The target was the Phage-Barnase-EndoU-ColicinE5/D-RelE like nuclease 3 domain-containing protein.

Target sequence: MKYNVKISQKIKEIVGLETSATDILIHEENLEKHMLKSRHQNMIKYIPDITDILNAPDYIGQNKNVKTESFEVIKVLADNVLVAVKLDKKNNYFFVASVYDVTNSKLNHMKRNGRIKPFDKTMDK

Starting nanobody, numbered sequentially along the chain: QLQLVESGGGLVQAGGSMRLSCAASRNIRYYDMGWHRQAPGKQRELVAKILLDSTNYADSVKGRFTISRDNTKNTVYLQMNSLKVEDTAVYYCAAYDHFRNRYYWGQGTQVTVSS

Predicted complex (target, then binder):
């Protein structure tokens, strides 16, 4: 199944996205294939939850090793679920590149080193 | 919202077979799907579950029951063979919502096994 999620204005502001792209593509079969290759098959059960996770994450950040514009969100559920999002420069849309779990130890390290920060719930006046 | 509708229940003699169906309102390929049952005076219990190619069964039904799915029809099946009187229950189709930590339930279908 293939569908889009709009990038929230809050995410765009927090990570400083430069592109005009507003859509995140979820191509479930391509995502599943990538997750199997990357040994993340244990996280396939969260594929139905991606939209909810993108709209209401607990943490947001960026992996500086990714060469294109990108961001990641983490939702603390039974597992710490990371959703990695990357820009397709040629076609000017984001896509969900992977879903994987983060141990509590790794999560704490990512917070301490500034890779992720709490997702700010509201700044509206 | 995911909606689930069971069918295929009824009366069957012990030793017989029956197939239950659960039609879903959307694509279920990545859903953690299952069948649960509740006998009179007992708690609802897991019977079988399926996620992609991975299946799991309650000990009481192993070797007799088979869960399967047809993703093109958004349908989950429970093939029940060698039925016993103790299999008599209302059978519920379920999907687990890992984000909200709750089940989506069907309304259930009665299976009655007579001796």
């Amino acid at each position: 199944m293939k569908y889009n999620v709009k990038i929230s204005q809050k995410i765009k502001e927090i990570v400083g996205l430069e592109t005009s792209a507003t859509d995140i593509l979820i191509h479930e079969e391509n995502l599943e294939k990538h997750m199997l290759k990357s040994r993340h098959q244990n996280m396939i059960k969260y594929i139905p939850d991606i939209t909810d996770i993108l709209n209401a994450p607990d943490y947001i950040g960026q992996n500086k090793n990714v060469k294109t514009e990108s961001f990641e969100v983490i939702k603390v559920l039974a597992d710490n679920v990371l959703v990695a999002v990357k820009l397709d420069k040629k076609n000017n849309y984001f896509f969900v590149a992977s879903v994987y779990d983060v141990t509590n130890s790794k999560l704490n390290h990512m917070k301490r080193n500034g890779r992720i920060k709490p997702f700010d719930k509201t700044m509206d006046k | 919202q995911l909606q689930l509708v069971e069918s295929g229940g009824g009366l069957v003699q012990a030793g017989g077979s029956m197939r239950l169906s659960c039609a879903a309102s959307r694509n279920i390929r990545y859903y953690d799907m299952g069948w649960h049952r509740q006998a009179p005076g007992k708690q609802r219990e897991l019977v079988a579950k399926i996620l992609l190619d991975s299946t799991n069964y309650a000990d009481s039904v192993k070797g007799r029951f088979t869960i399967s799915r047809d993703n093109t029809k958004n349908t989950v099946y429970l093939q029940m063979n060698s039925l016993k009187v103790e299999d008599t229950a209302v059978y519920y189709c379920a999907a687990y919502d890992h984000f909200r930590n709750r089940y989506y339930w069907g309304q259930g279908t009665q299976v009655t096994v007579s001796s």

All structures and binding effects described here came from computation, not from experiment.

## Mutant 1: Tyr31

Changing Tyr31 to Val in the binder's CDR1 loop gave a mutant predicted to bind more tightly. The tyrosine had rested against target Pro48, whereas valine only grazed it, so the contacts did not explain the gain. Val31 was carried forward.

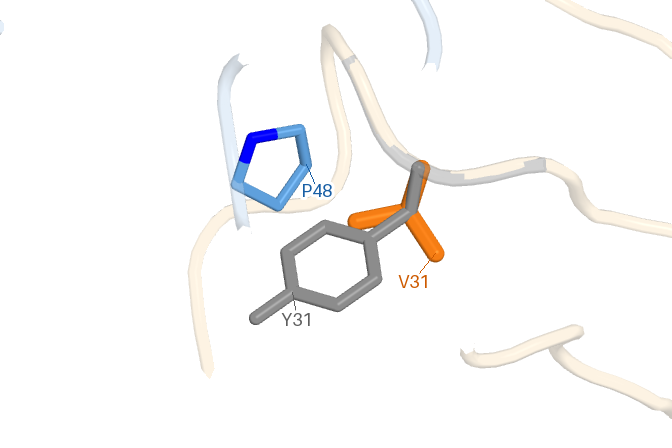
Tyr31 to Val beside target Pro48, with the old side chain in gray, the new one in orange and the target in blue. In every panel, a dashed line is a polar contact in that particular model; a bond that most other predictions lack is treated as absent in the text.

## Mutant 2: Tyr30 and His98

With Tyr30 to His in CDR1 and His98 to Ile in CDR3, the nanobody was predicted to bind much more weakly than the best design so far. Tyr30 had lain against target Glu28, Glu32, Ile44, Ile47 and Pro48, and His98 against target Lys45 and Tyr46. The mutant could not be placed reliably, and the two effects could not be separated.

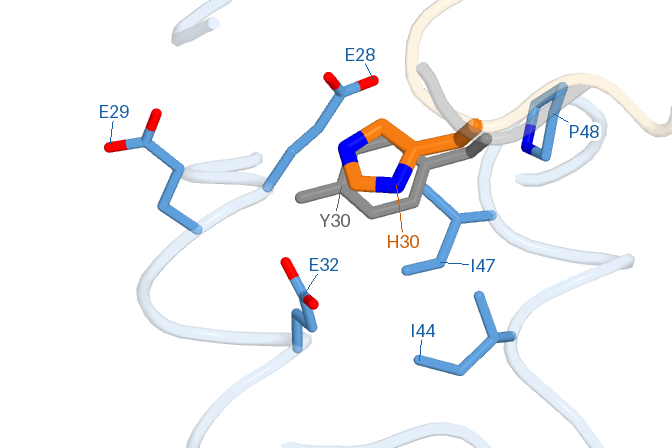
Tyr30 to His, overlaid on the earlier pose near target Glu28, Glu32, Ile44, Ile47 and Pro48.

## Mutant 3: Asp32

A mutant carrying Asp32 to Leu in CDR1 was predicted to bind much more weakly. Binder Asp32 had no consistent contact with the target, and no dependable complex emerged with leucine. The aspartate may have supported the loop's shape, but the contacts offered no explanation.

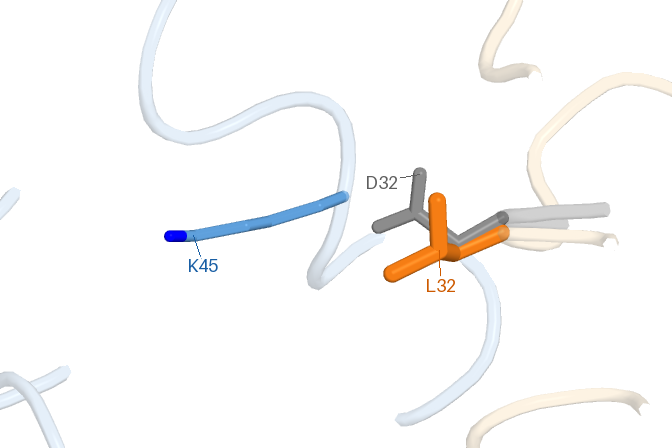
Binder Asp32 to Leu, shown with target Lys45.

## Mutant 4: Tyr30

Tyr30 to His, made alone, left the nanobody predicted to bind much more weakly. Besides its packing, tyrosine had formed hydrogen bonds to target Glu32 and the backbone of target Glu28. With histidine the binding mode was uncertain, perhaps because its more polar ring suited target Ile44, Ile47 and Pro48 poorly.

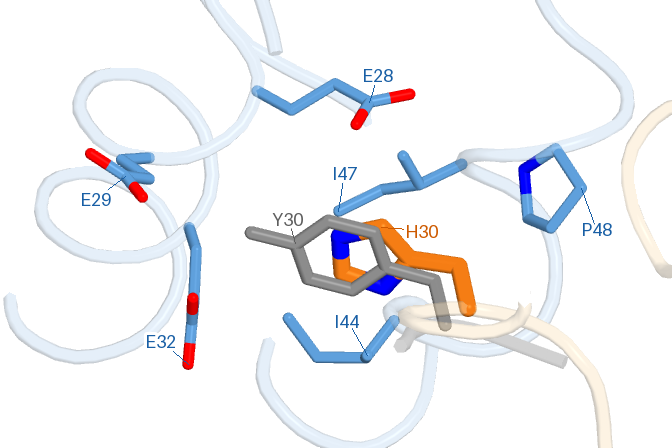
Tyr30 to His, overlaid on the earlier pose among target Glu28, Glu32, Ile44, Ile47 and Pro48.

## Mutant 5: Phe99

After the change of Phe99 to Val in CDR3, the design was predicted to bind much more weakly. The ring had spanned target Asp49, Asp52, Ile53, Lys75 and Leu77. Valine reached only the two aspartates here, so lost hydrophobic contact was a likely cause.

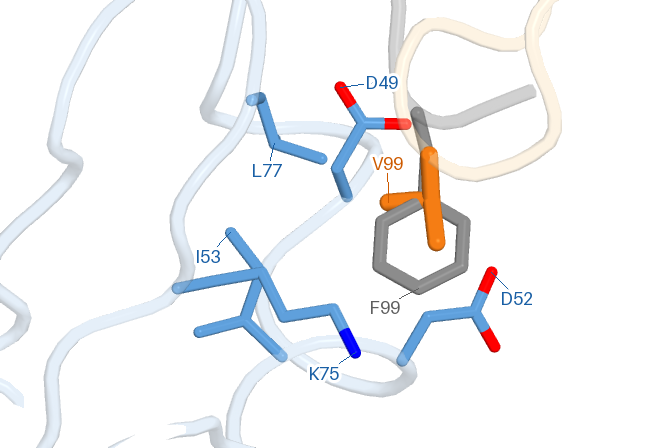
Phe99 to Val with target Asp49, Asp52, Ile53, Lys75 and Leu77.

## Mutant 6: Asp97

Asp97 to Lys in CDR3 produced a mutant predicted to bind more weakly. Binder Asp97 had sat near the like-charged target Asp49, but lysine formed no salt bridge and merely brushed target Pro48, Asp49 and Asp52.

Binder Val31 gained packing against Pro48, and the backbone at His98 and Phe99 gained hydrogen bonds to Asp49. Losses apparently outweighed this: Tyr30's hydrogen bond to target Glu28, Phe99's contact with target Leu77, and Arg100's salt bridge to target Asp52.

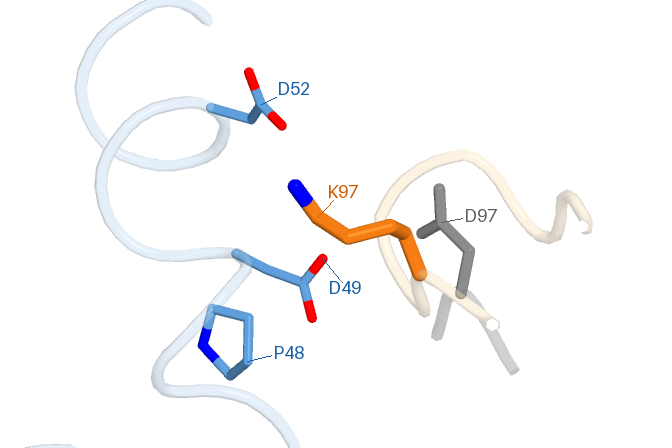
Asp97 to Lys near target Pro48, Asp49 and Asp52.

## Mutant 7: Arg29

The CDR1 mutant Arg29 to His was predicted to bind more weakly. Arginine had formed a salt bridge with target Glu32, which histidine hardly reached. A shorter, mostly neutral side chain was probably a poor partner for that carboxylate.

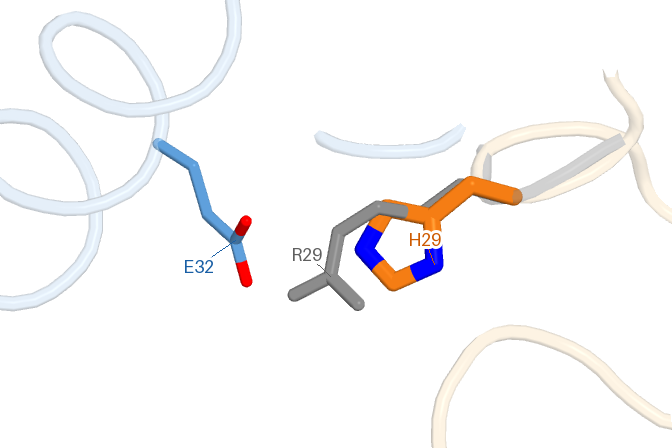
Arg29 to His beside target Glu32.

## Mutant 8: Leu51 and Phe99

Combining Leu51 to Phe in CDR2 with Phe99 to Leu gave a design predicted to bind about as tightly as the best design so far. Phe51 kept leucine's contact with target Lys45 and added Ile44. Leu99 held on to target Asp49, Asp52 and Leu77 but lost Ile53 and Lys75. A gain may have offset a loss, or both changes may have mattered little. Neither was kept.

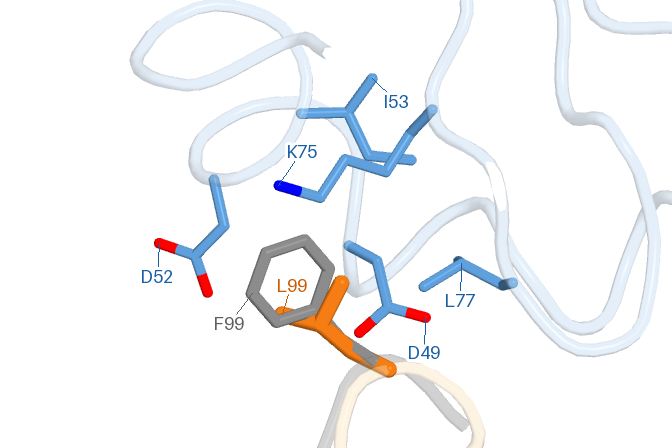
Phe99 to Leu with target Asp49, Asp52, Ile53, Lys75 and Leu77.

## Mutant 9: His98

With His98 to Trp, the nanobody was predicted to bind much more weakly. Histidine had fitted against target Lys45 and Tyr46, whereas the mutant had no trustworthy placement. Tryptophan may have been unable to reproduce that fit.

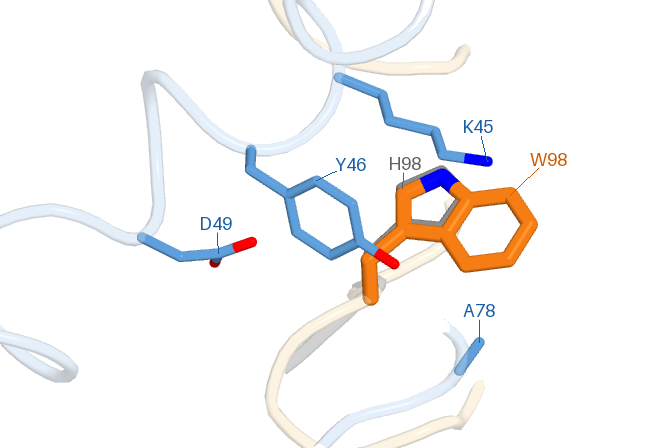
His98 to Trp near target Lys45, Tyr46, Asp49 and Ala78.

## Mutant 10: His98

His98 to Gln also yielded a mutant predicted to bind much more weakly. Its complex was too uncertain to show whether contact with target Lys45 and Tyr46 survived. Glutamine shares some of histidine's hydrogen-bonding ability, so polarity alone seemed insufficient.

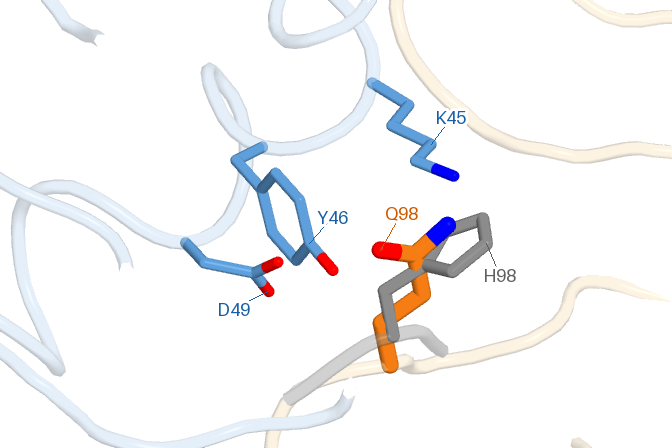
His98 to Gln near target Lys45, Tyr46 and Asp49.

## Mutant 11: Leu52

Changing Leu52 to Trp in CDR2 gave a design predicted to bind much more weakly. Leucine had touched target Ile44. Tryptophan kept this contact and added target Glu32, but the nanobody shifted on the target, suggesting that making room for the large ring cost more than it gained.

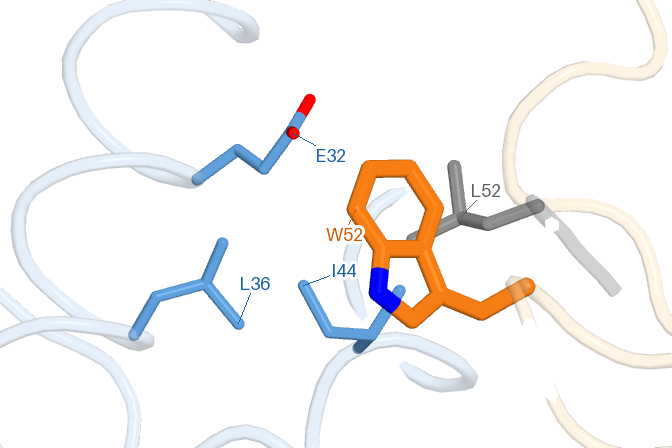
Leu52 to Trp with target Glu32, Leu36 and Ile44.

## Mutant 12: Tyr30

A mutant carrying Tyr30 to Val was predicted to bind more tightly. Valine gave up tyrosine's hydrogen bonds and packing with target Glu28 and Glu32 but stayed against Ile44, Ile47 and Pro48. Meanwhile, binder Arg26 formed a salt bridge with target Glu28, and both Arg26 and Asn27 met target Met1.

Read alongside the histidine mutant, this suggested that position 30 mainly needed nonpolar packing, and that a smaller residue left Glu28 available to a charged partner. The mutant, with Val30 and Val31, became the best design so far.

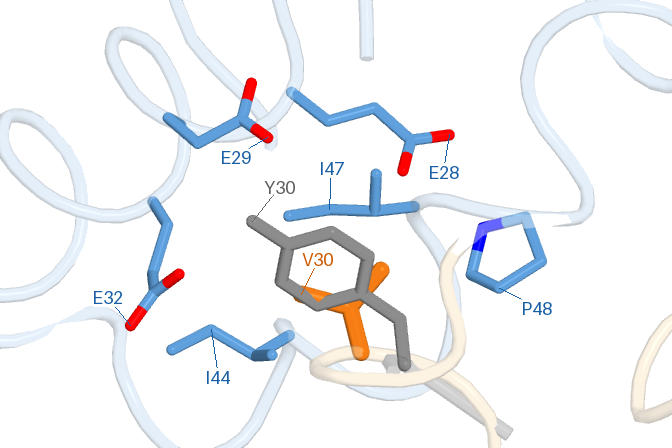
Tyr30 to Val among target Glu28, Glu32, Ile44, Ile47 and Pro48.

## Mutant 13: Phe99

When Phe99 to Val was repeated with Val30 present, the mutant was again predicted to bind much more weakly. Valine stayed against target Asp49 and Asp52 but lost Ile53, Lys75, Leu77 and a backbone hydrogen bond to Asp49. Binder Asp97 also came near target Asp52, possibly adding repulsion.

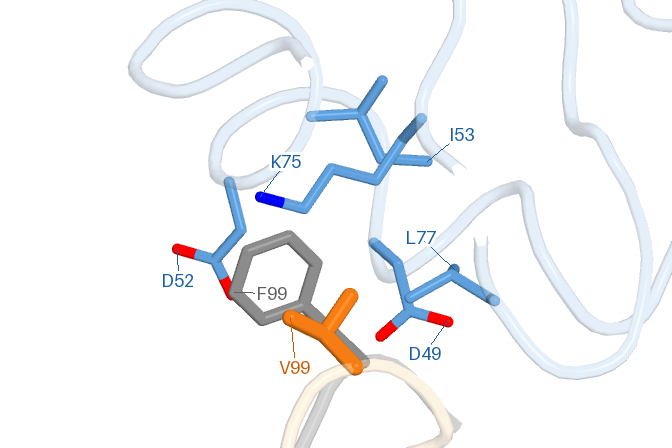
Phe99 to Val beside target Asp49, Asp52, Ile53, Lys75 and Leu77.

## Mutant 14: His98

The His98 to Ser mutant was predicted to bind much more weakly. No convincing complex emerged, and serine offered little to replace the ring against target Lys45 and Tyr46. Since larger, similar-sized and smaller replacements had all fared badly, histidine's particular shape and chemistry appeared to matter.

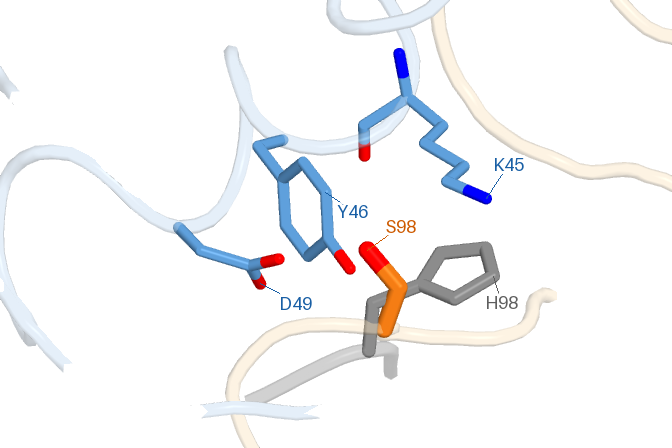
His98 to Ser, overlaid on the earlier pose near target Lys45, Tyr46 and Asp49.

## Mutant 15: Arg29

Following the change of Arg29 to Lys, the nanobody was predicted to bind much more weakly. Arginine had both leaned on target Glu32 and formed a salt bridge with it. Lysine preserved the charge, yet the binding mode was unresolved. As with histidine, arginine's reach and flat guanidinium group may have been missed.

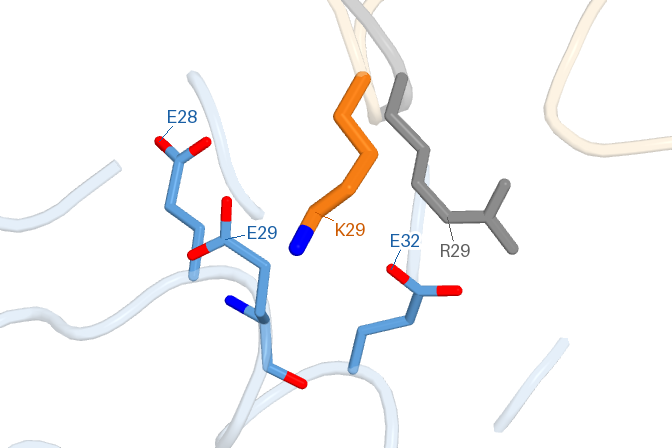
Arg29 to Lys, overlaid on the earlier pose near target Glu28, Glu29 and Glu32.

## Mutant 16: Asn27 and Leu52

Together, Asn27 to Ser in CDR1 and Leu52 to Val gave a mutant predicted to bind much more weakly. In the best design so far, Asn27 touched target Met1, and Leu52 touched target Glu32 and Ile44. Shorter side chains might have lost these contacts, but the modelled complex was unreliable and neither change was tested alone.

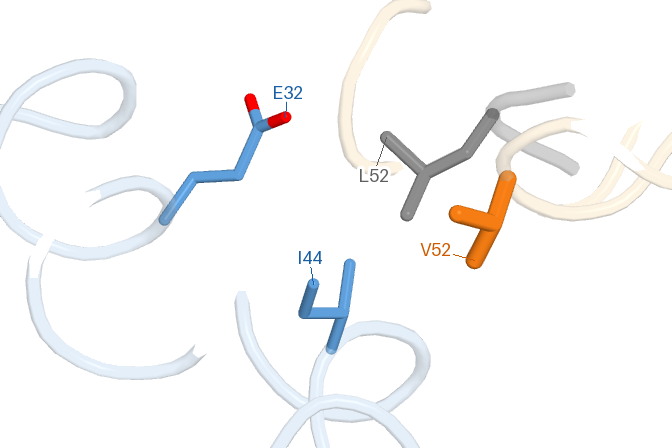
Leu52 to Val, overlaid on the earlier pose near target Glu32 and Ile44.

## Mutant 17: Asp97 and Phe99

With Asp97 to Ser and Phe99 to Val, the nanobody was predicted to bind more tightly. Serine replaced the like-charge pairing with target Asp49 by a hydrogen bond. Val99 lacked phenylalanine's backbone hydrogen bond and its contacts with target Asp52 and Lys75, but this time reached Ile53 and Leu77 as well as Asp49. Binder Val30 and Val31 gained packing against target Glu32 and Pro48, respectively, while Asn27 lost target Met1.

Phe99 to Val alone had been very costly in the same design, so Ser97 made the difference, perhaps by relieving repulsion and letting valine settle onto the hydrophobic residues. Ser97 was never tested with Phe99. Both changes were kept.

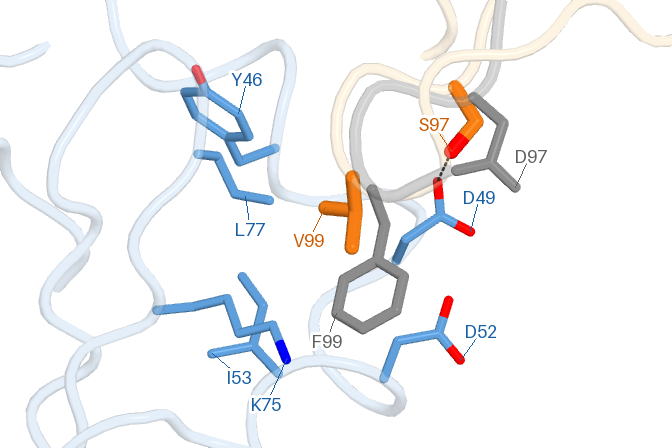
Asp97 to Ser and Phe99 to Val with target Tyr46, Asp49, Asp52, Ile53, Lys75 and Leu77.

## What the predictions favored

The best design overall was mutant 17, carrying Tyr30 to Val, Tyr31 to Val, Asp97 to Ser and Phe99 to Val. It was predicted to bind much more tightly than the starting nanobody.

Final sequence: QLQLVESGGGLVQAGGSMRLSCAASRNIRVVDMGWHRQAPGKQRELVAKILLDSTNYADSVKGRFTISRDNTKNTVYLQMNSLKVEDTAVYYCAAYSHVRNRYYWGQGTQVTVSS

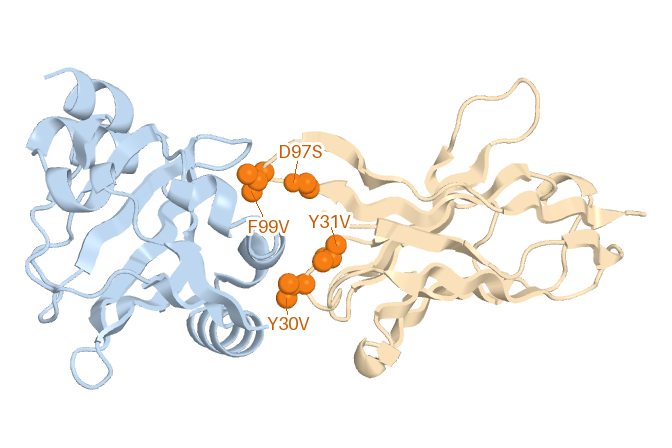
The final complex, with the target in pale blue, the binder in pale orange and the changed side chains as orange spheres.

In CDR1, the predictions favored compact nonpolar residues at positions 30 and 31, together covering target Ile44, Ile47 and Pro48, with Arg26 and Arg29 pairing with target Glu28 and Glu32. In CDR2, leucines at 51 and 52 sufficed against target Lys45 and Ile44. The favored CDR3 offered a small, neutral hydrogen-bonding residue at 97 to target Asp49, His98 to target Lys45 and Tyr46, and Arg100 to target Asp52. Position 99 did best with a hydrophobic side chain reaching target Ile53 and Leu77, which valine managed only alongside Ser97.

On the binder, the predictions argued against replacing Arg29, Asp32 or His98, and against histidine at 30, tryptophan at 52, lysine at 97, and valine at 99 while Asp97 remained.